Researcher: The target is a PilZ domain-containing protein from Nitrospirota: MVVRKHPRFPVTFSGTLVQPDKLRYPGSLRDLSVKGCRVESIIRPFTGMQLEIHLELPGEATPLTVTKAAVRWTGSAGIGVEFLTVAPPQQERLNRIVQQLSSQAGHA

The starting nanobody is: QVQLVESGGGLVQAGGSLRLSCAASGFTSSPLASAWYRQAPGKQRELVAAIYSDGTTNYADFVKGRFTISRGNAKNTVYLQMNSLSVEDTAVYYCATQLYLGRPISYLYWGQGTQVTVSS

Predicted structure:
Amino acid sequence: MVVRKHPRFPVTFSGTLVQPDKLRYPGSLRDLSVKGCRVESIIRPFTGMQLEIHLELPGEATPLTVTKAAVRWTGSAGIGVEFLTVAPPQQERLNRIVQQLSSQAGHA
Amino acid sequence: QVQLVESGGGLVQAGGSLRLSCAASGFTSSPLASAWYRQAPGKQRELVAAIYSDGTTNYADFVKGRFTISRGNAKNTVYLQMNSLSVEDTAVYYCATQLYLGRPISYLYWGQGTQVTVSS
């Protein structure tokens, strides 16, 4: 049984998965939590690969950066990503957007 | 209504060449990225080549310099030039494009596919 401590919320944000000095994987996020996201991307990274992620957020000019994330699975539903390292200012932005999504889901 | 339509597939002898085209409509901005994938019967769909908005490219190892991905002048057409084809290249080829629909919203779109058959 899988127990989620951090709920995931549906989104359609654009993002980029970045392997430094190699590949960029443009993506469309399909869900988001404080610990990870599911991404649909034109190119699939390998399971276990570590990447940097840049998320575009509504109404914000500067992308949210996840300094290190890991690909946990790939499949028909896309790419499952776990966030490993998020600098404190970016963690605050992530917490804020997830809280906003949680409030919309609860009160919509 | 974003639509992707592949063309240029067909039957070709081993050693021959084909040029695939993917015509995209229903949007006005340049794509974030475009790619060609292929799927042979009983196999998983696999990346062949990708081209990013800045013009850089990525090729699967099996391409070995035989294929070239490019964009047309109007940026709404993507090509795959395939040279030195072998029977192992037989597959349905799909074009895919990652697009904004209004920043920051984006989606991945797929075409319906075009059959490439390489005879020995």
């Amino acid at each position: 049984m899988v127990v989620r401590k951090h709920p995931r919320f549906p989104v359609t944000f654009s993002g980029t998965l970045v392997q430094p000095d190699k590949l960029r994987y443009p993506g469309s996020l399909r869900d988001l939590s404080v610990k990870g996201c599911r991404v649909e991307s034109i190119i699939r990274p390998f399971t276990g690969m570590q990447l940097e992620i840049h998320l575009e957020l509504p109404g914000e000019a500067t992308p949210l950066t996840v300094t290190k994330a890991a690909v946990r699975w790939t499949g028909s539903a896309g790419i499952g990503v776990e966030f490993l390292t998020v600098a404190p200012p970016q963690q605050e932005r992530l917490n804020r957007i997830v809280q906003q999504l949680s409030s919309q889901a609860g009160h919509a | 209504q974003v639509q992707l339509v592949e063309s240029g597939g067909g039957l070709v002898q081993a050693g021959g060449s084909l040029r695939l085209s993917c015509a995209a409509s229903g949007f006005t901005s340049s794509p974030l990225a475009s790619a060609w994938y292929r799927q042979a019967p009983g196999k998983q769909r696999e990346l062949v080549a990708a081209i990013y908005s800045d013009g850089t490219t990525n090729y699967a190892d099996f391409v070995k310099g035989r294929f070239t991905i490019s964009r047309g002048n109007a940026k709404n057409t993507v090509y795959l030039q395939m040279n030195s084809l072998s029977v192992e290249d037989t597959a349905v080829y799909y074009c895919a494009t990652q697009l904004y629909l209004g920043r920051p919203i984006s989606y991945l779109y797929w075409g319906q596919g075009t059959q490439v058959t390489v005879s020995s």

Modeller: All structures and binding outcomes here are computed, not measured in a laboratory.

Researcher: The binder's Ser106, in CDR3, pairs backbones with target Thr12 and hydrogen-bonds to Ser14, Gly27 and Ser28. Would Ser106 to Thr be preferred over the starting design, our first reference?

Modeller: No, the reference is predicted to bind far better. The variant has no reliable pose, but threonine's extra methyl may crowd a closely fitted polar site.

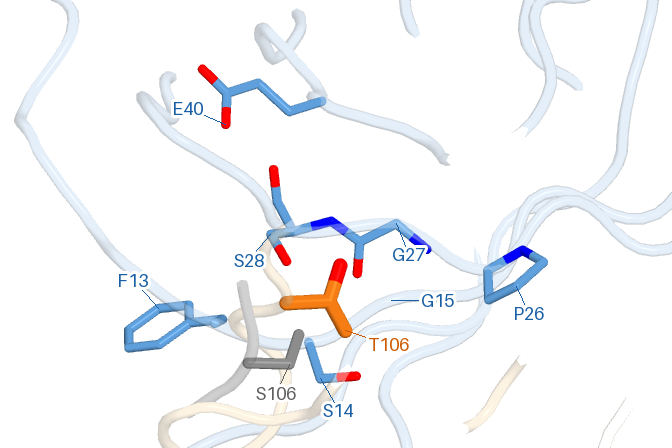
Ser106 to Thr overlaid on the reference pose, with the old side chain gray, the new one orange, and target residues including Ser14 and Ser28 blue. In every panel, a dashed line is a polar contact in that particular model; the text goes by what most predictions agree on, which may be fewer bonds.

Researcher: Ile105 in CDR3 only grazes target Thr12. Is the effect of Ile105 to Tyr on affinity positive, negative or null?

Modeller: Strongly positive in the prediction, and this becomes the reference. Tyr105 rests against target Thr12 and Phe13, so its ring probably covers surface that isoleucine cannot reach.

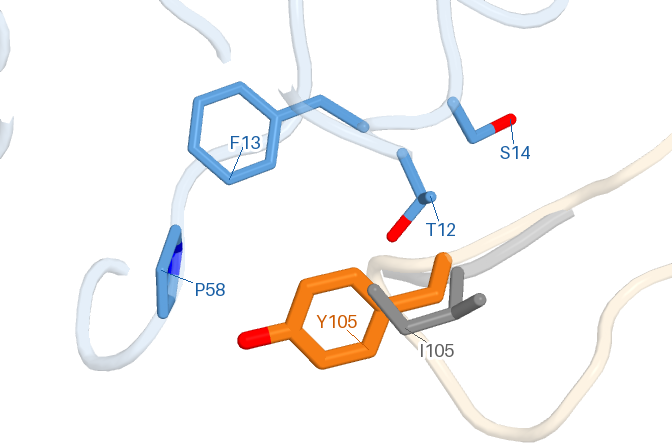
Ile105 to Tyr, with target Thr12, Phe13 and Pro58.

Researcher: With Tyr105 in place, binder Ser106 still bonds to target Thr12, Ser14 and Ser28. Suppose someone makes Ser106 to Thr now. Is that an upgrade?

Modeller: No, a large predicted downgrade. Threonine keeps the bonds to target Thr12 and Ser28 but loses the one to Ser14. Binder Tyr107 also loses its backbone bond to target Ser28, suggesting that the branched side chain displaces the loop.

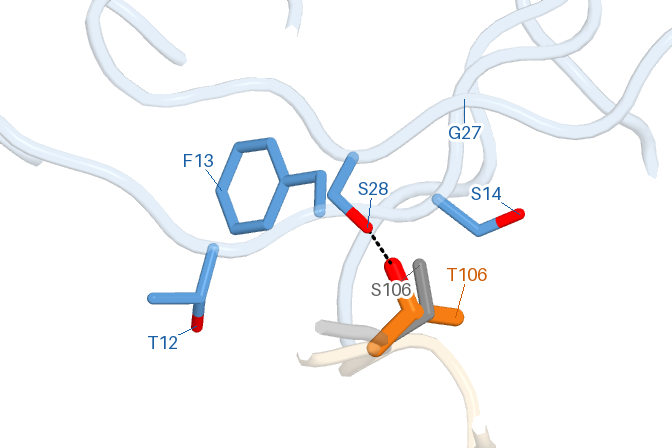
Ser106 to Thr, with target Thr12, Ser14 and Ser28.

Researcher: Leu108 in CDR3 lies against target Glu40 and Ser41. Does Leu108 to Trp favour or disfavour binding?

Modeller: It heavily disfavours modelled binding. No dependable pose emerges, though the indole may simply be too large for the space leucine occupies.

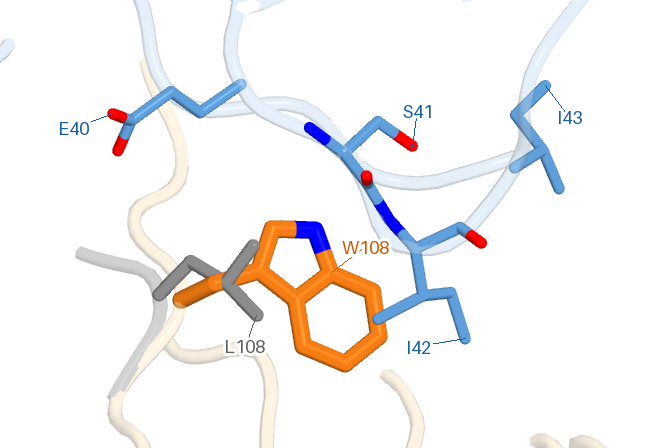
Leu108 to Trp overlaid on the reference pose, with target Glu40, Ser41 and Ile42.

Researcher: In CDR1, Leu32 touches target Pro26, and Ala33 touches Pro26 and Ile42. True or false: Leu32 to Glu with Ala33 to Tyr would outperform the reference.

Modeller: False, it is expected to underperform badly, and its placement is uncertain. Either the charge or the bulk could upset this nonpolar contact; the pair cannot tell us which.

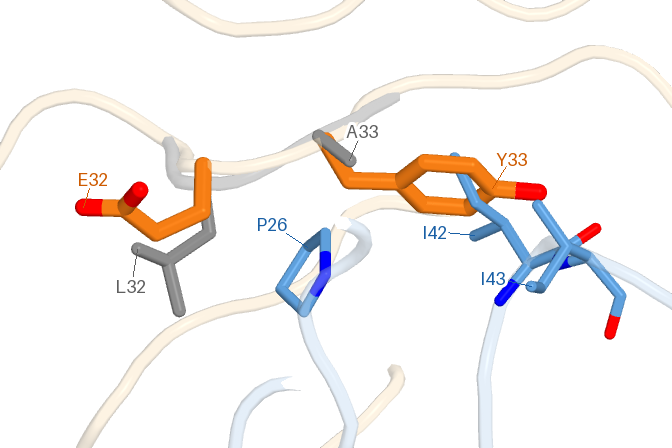
Leu32 to Glu and Ala33 to Tyr overlaid on the reference pose, with target Pro26 and Ile42.

Researcher: Pro104 in CDR3 shares a backbone hydrogen bond with target Ser14 and nestles against Glu56, Leu57 and Pro58. Would Pro104 to His be preferred?

Modeller: No, the reference is predicted to bind much better. The new contacts are unresolved. Proline plausibly both fits this surface and holds the backbone in position for pairing.

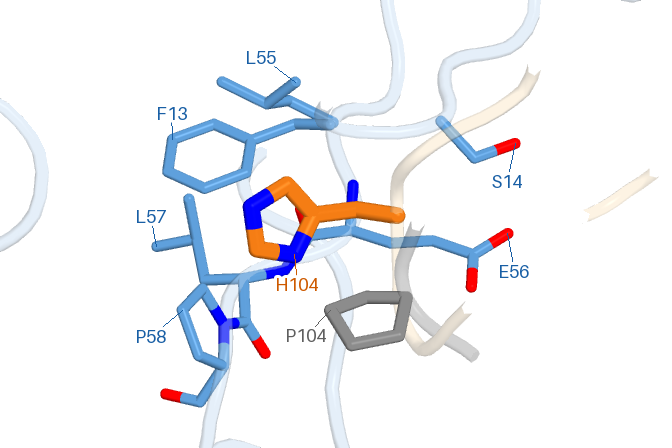
Pro104 to His overlaid on the reference pose, with target Ser14, Glu56 and Pro58.

Researcher: Gln98 in CDR3 touches target Pro26 and Gly27 and hydrogen-bonds to Ser28 and the Glu40 backbone. What effect does Gln98 to Thr have, combined with Pro104 to Arg beside target Glu56?

Modeller: A strongly negative one on computed affinity, with no trustworthy pose. Threonine may be too short for glutamine's bonds, and losing proline may loosen the loop, but neither substitution is isolated.

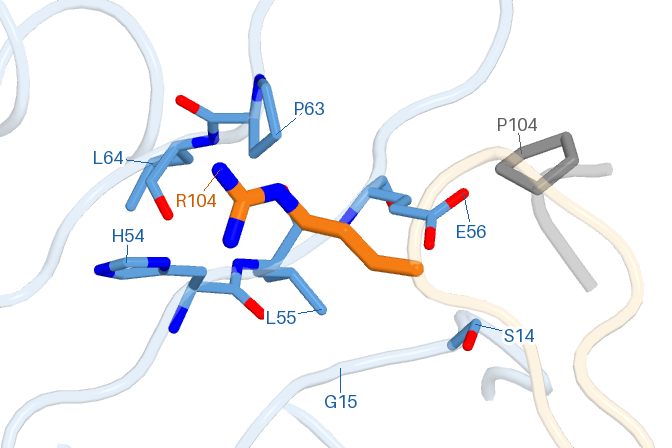
Pro104 to Arg overlaid on the reference pose, with target Ser14, His54 and Glu56.

Researcher: Tyr52 in CDR2 sits on target Tyr25, Pro26, Ile42 and Ile43. Would swapping Tyr52 to Phe be an upgrade?

Modeller: Yes, a predicted upgrade, and it joins Tyr105 in the reference. The ring keeps target Tyr25, Pro26 and Ile43, while Ile42 loses contact with binder positions 33 and 52 and gains Leu108. This largely hydrophobic patch may prefer a ring with no hydroxyl to pull out of water.

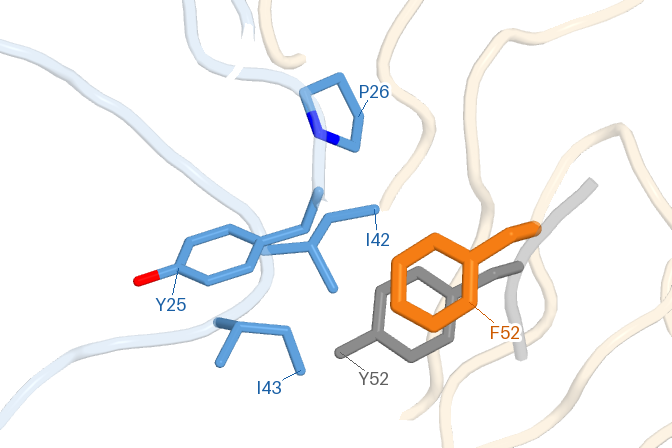
Tyr52 to Phe, with target Tyr25, Pro26, Ile42 and Ile43.

Researcher: Tyr100 in CDR3 touches target Ser14 and Glu56, hydrogen-bonding to the latter. Comment on whether Tyr100 to Lys favours or disfavours binding.

Modeller: It does neither appreciably in the prediction, so the reference stands. Lysine forms a salt bridge with target Glu56, perhaps offset by losing the ring's packing and the bond from binder Ser106 to target Ser14.

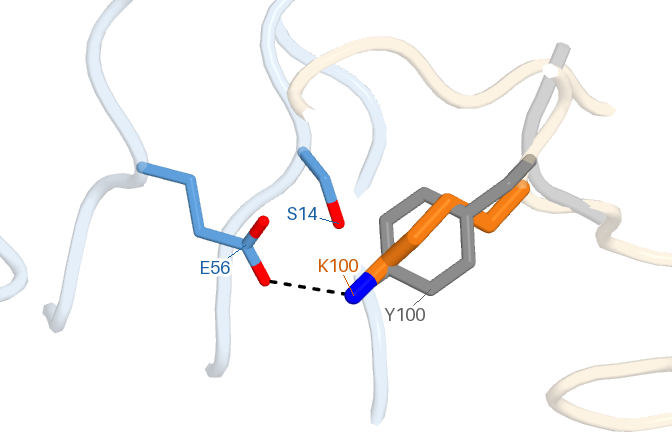
Tyr100 to Lys, with target Ser14 and Glu56.

Researcher: True or false: Ser106 to Trp, replacing the serine bonded to target Thr12, Ser14 and Ser28, would outperform the reference.

Modeller: False, it is predicted to fall far short, without a credible pose. A site that rejects threonine probably has no room for an indole, and the hydroxyl is gone too.

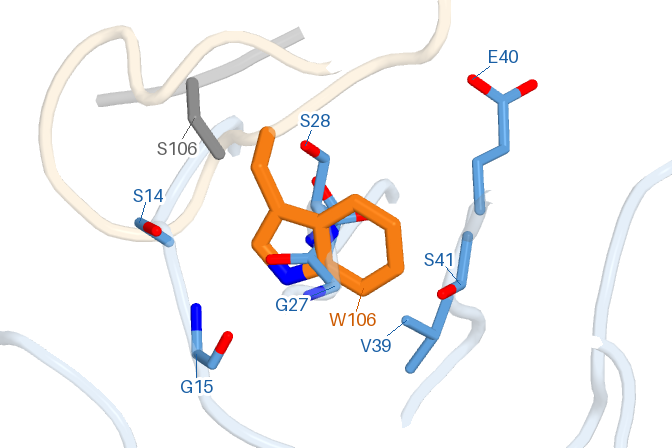
Ser106 to Trp overlaid on the reference pose, with target Ser14, Gly27 and Ser28.

Researcher: Asn58 in CDR2 just brushes target Leu23 and Ile43, while binder Tyr105 contacts target Thr12, Phe13 and Pro58. Would Asn58 to Ser with Tyr105 to Trp be preferred?

Modeller: No, modelled binding is far better for the reference. The variant cannot be placed with confidence. Position 105 is the likelier culprit given its closer contact, but the pairing leaves that unproven.

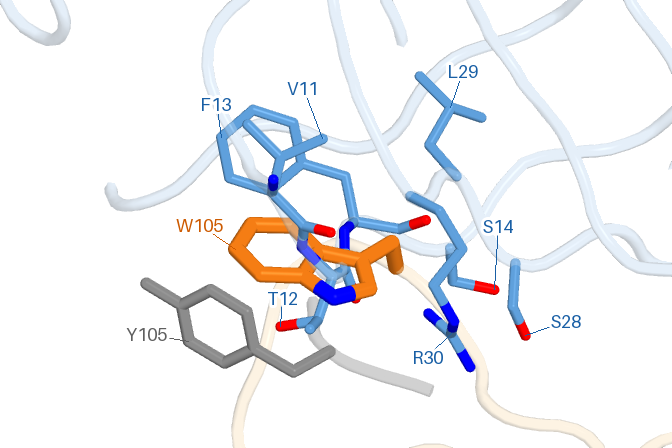
Tyr105 to Trp overlaid on the reference pose, with target Thr12, Phe13 and Arg30.

Researcher: In CDR3, Tyr107 leans on target Thr12 and Arg30, its backbone bonded to Ser28, and binder Tyr100 meets target Ser14 and Glu56. Is Tyr100 to Arg with Tyr107 to Lys positive, negative or null?

Modeller: Positive for predicted affinity, and both enter the reference. Arg100 makes a salt bridge with target Glu56. Lys107 keeps the backbone bond but puts a like charge near target Arg30. The bridge might help, yet lysine at 100 makes one without any gain, so the contacts do not fully explain this and neither substitution earns sole credit.

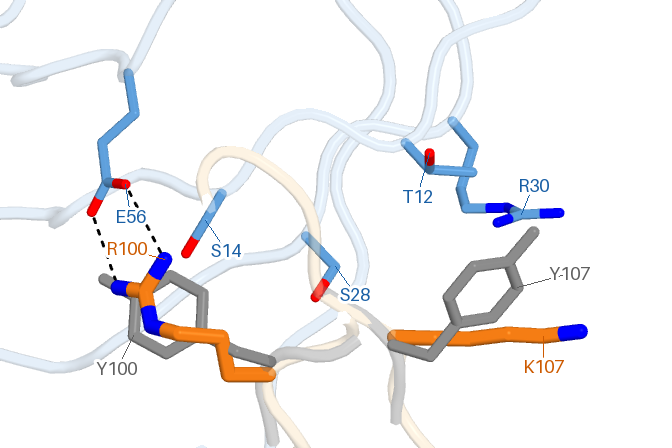
Tyr100 to Arg and Tyr107 to Lys, with target Ser28, Arg30 and Glu56.

Researcher: Suppose the binder takes Leu108 to Ile, where leucine meets target Glu40 and Ser41. Is that an upgrade?

Modeller: No, a predicted downgrade. Isoleucine keeps both contacts and adds target Ile42, so lost contact is no explanation. Branching nearer the backbone may suit the loop less well.

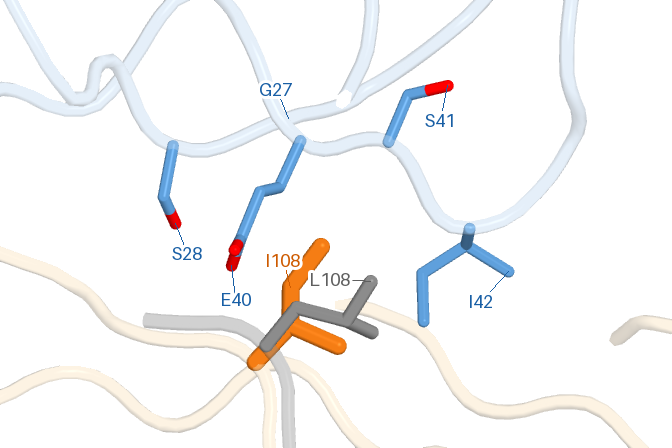
Leu108 to Ile, with target Glu40, Ser41 and Ile42.

Researcher: Binder Leu32 rests on target Pro26. Does Leu32 to His favour or disfavour binding?

Modeller: It sharply disfavours computed binding. Histidine still touches Pro26, but binder Ser106 loses its bond to target Ser14. A polar ring is probably a poorer partner for that proline than leucine is.

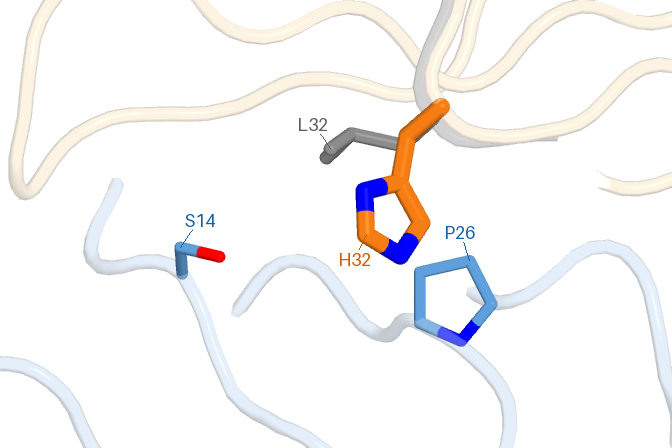
Leu32 to His, with target Ser14 and Pro26.

Researcher: Binder Ala33 is tucked against target Pro26 and Ile42. True or false: Ala33 to Met would outperform the reference.

Modeller: False, it is expected to bind far more weakly, and no clear pose results. Since methionine is also nonpolar, size is the likely problem.

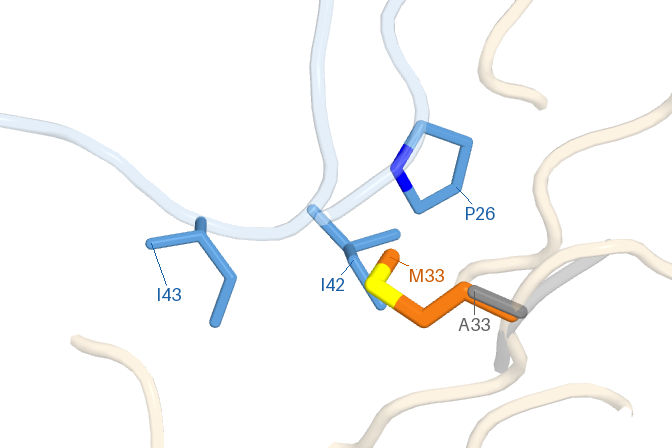
Ala33 to Met overlaid on the reference pose, with target Pro26, Ile42 and Ile43.

Researcher: Would Leu108 to Asn be preferred at the contact with target Glu40 and Ser41?

Modeller: No, the reference is far ahead in predicted binding. Asparagine's contacts are uncertain. With tryptophan and isoleucine also losing, the site seems to need leucine's shape as well as its nonpolar character.

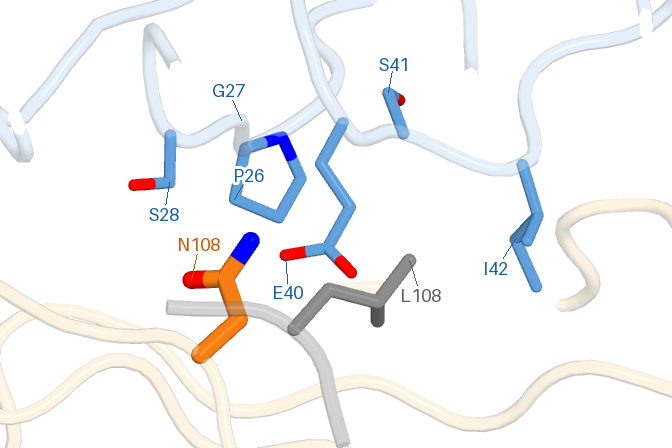
Leu108 to Asn, with target Glu40, Ser41 and Ile42.

Researcher: What is the effect of Leu32 to Glu alone, replacing the leucine on target Pro26?

Modeller: Negative for modelled affinity. Glutamate still reaches Pro26, but as with histidine, binder Ser106 loses its bond to target Ser14. Both results suggest a preference for a nonpolar side chain here.

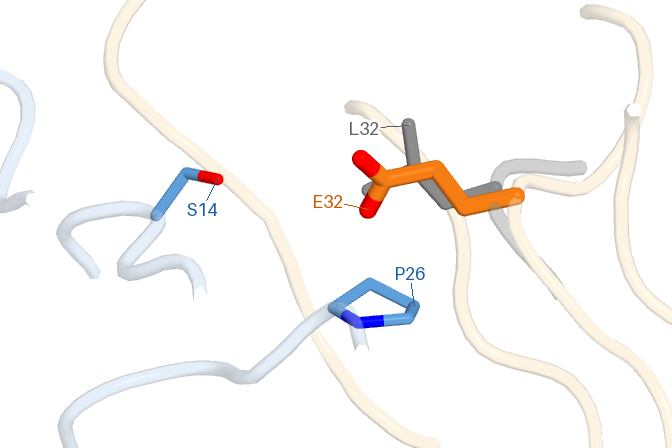
Leu32 to Glu, with target Ser14 and Pro26.

Researcher: Pro31 in CDR1 has no lasting target contact, while binder Gln98 bonds to target Ser28 and the Glu40 backbone. Would Pro31 to Ile with Gln98 to Phe be an upgrade?

Modeller: No, a large predicted downgrade. Ile31 makes no steady contact either. Phe98 touches target Pro26, Gly27 and Ser28 without glutamine's hydrogen bonds, and binder Ser106 and Lys107 each lose a bond to that Ser28. A disrupted polar network is plausible, though an effect of Ile31 on loop shape cannot be excluded.

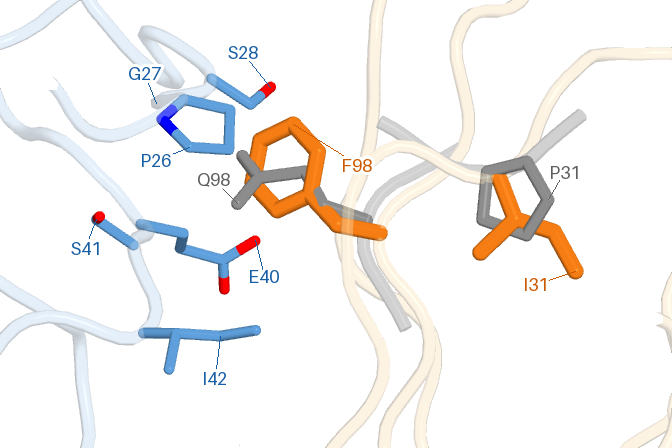
Pro31 to Ile and Gln98 to Phe, with target Pro26, Ser28 and Glu40.

Researcher: Which design comes out best overall?

Modeller: The one carrying Tyr52 to Phe, Tyr100 to Arg, Ile105 to Tyr and Tyr107 to Lys. It has a confidently modelled interface and is predicted to bind far better than the start. Its sequence is: QVQLVESGGGLVQAGGSLRLSCAASGFTSSPLASAWYRQAPGKQRELVAAIFSDGTTNYADFVKGRFTISRGNAKNTVYLQMNSLSVEDTAVYYCATQLRLGRPYSKLYWGQGTQVTVSS

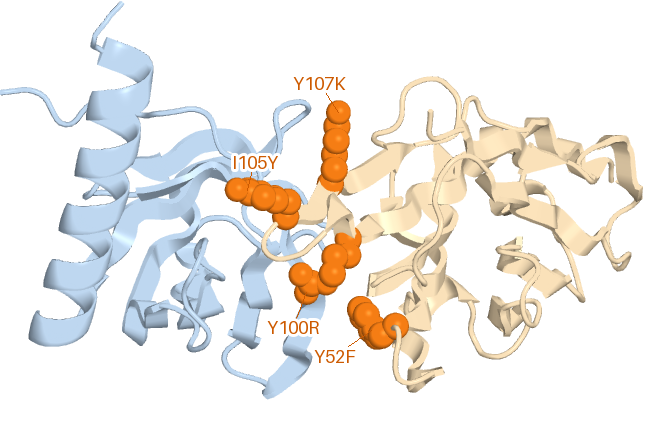
The final complex, with the target pale blue, the binder pale orange and side chains that differ from the start as orange spheres.

Researcher: What does this target want from a binder?

Modeller: The predictions favour a CDR3 that pairs its backbone with target Thr12 and Ser14 and surrounds Ser28 with hydrogen bonds. On the binder, that means a rigid Pro104, a small Ser106 and probably the amide of Gln98. Tyr105, covering target Thr12 and Phe13, gives the clearest gain, and Leu108 suits the surface at target Glu40 and Ser41. Binder Arg100 and Lys107 are favoured as a pair, although a salt bridge to target Glu56 is not enough by itself.

The target's Pro26, Ile42 and Ile43 patch favours nonpolar partners of matching size: binder Leu32, Ala33 and Phe52. Avoid extra bulk at 33 and 106, polar residues at 32, and giving up Pro104 or Leu108. Even conservative substitutions, such as threonine at 106 or isoleucine at 108, weaken predicted binding.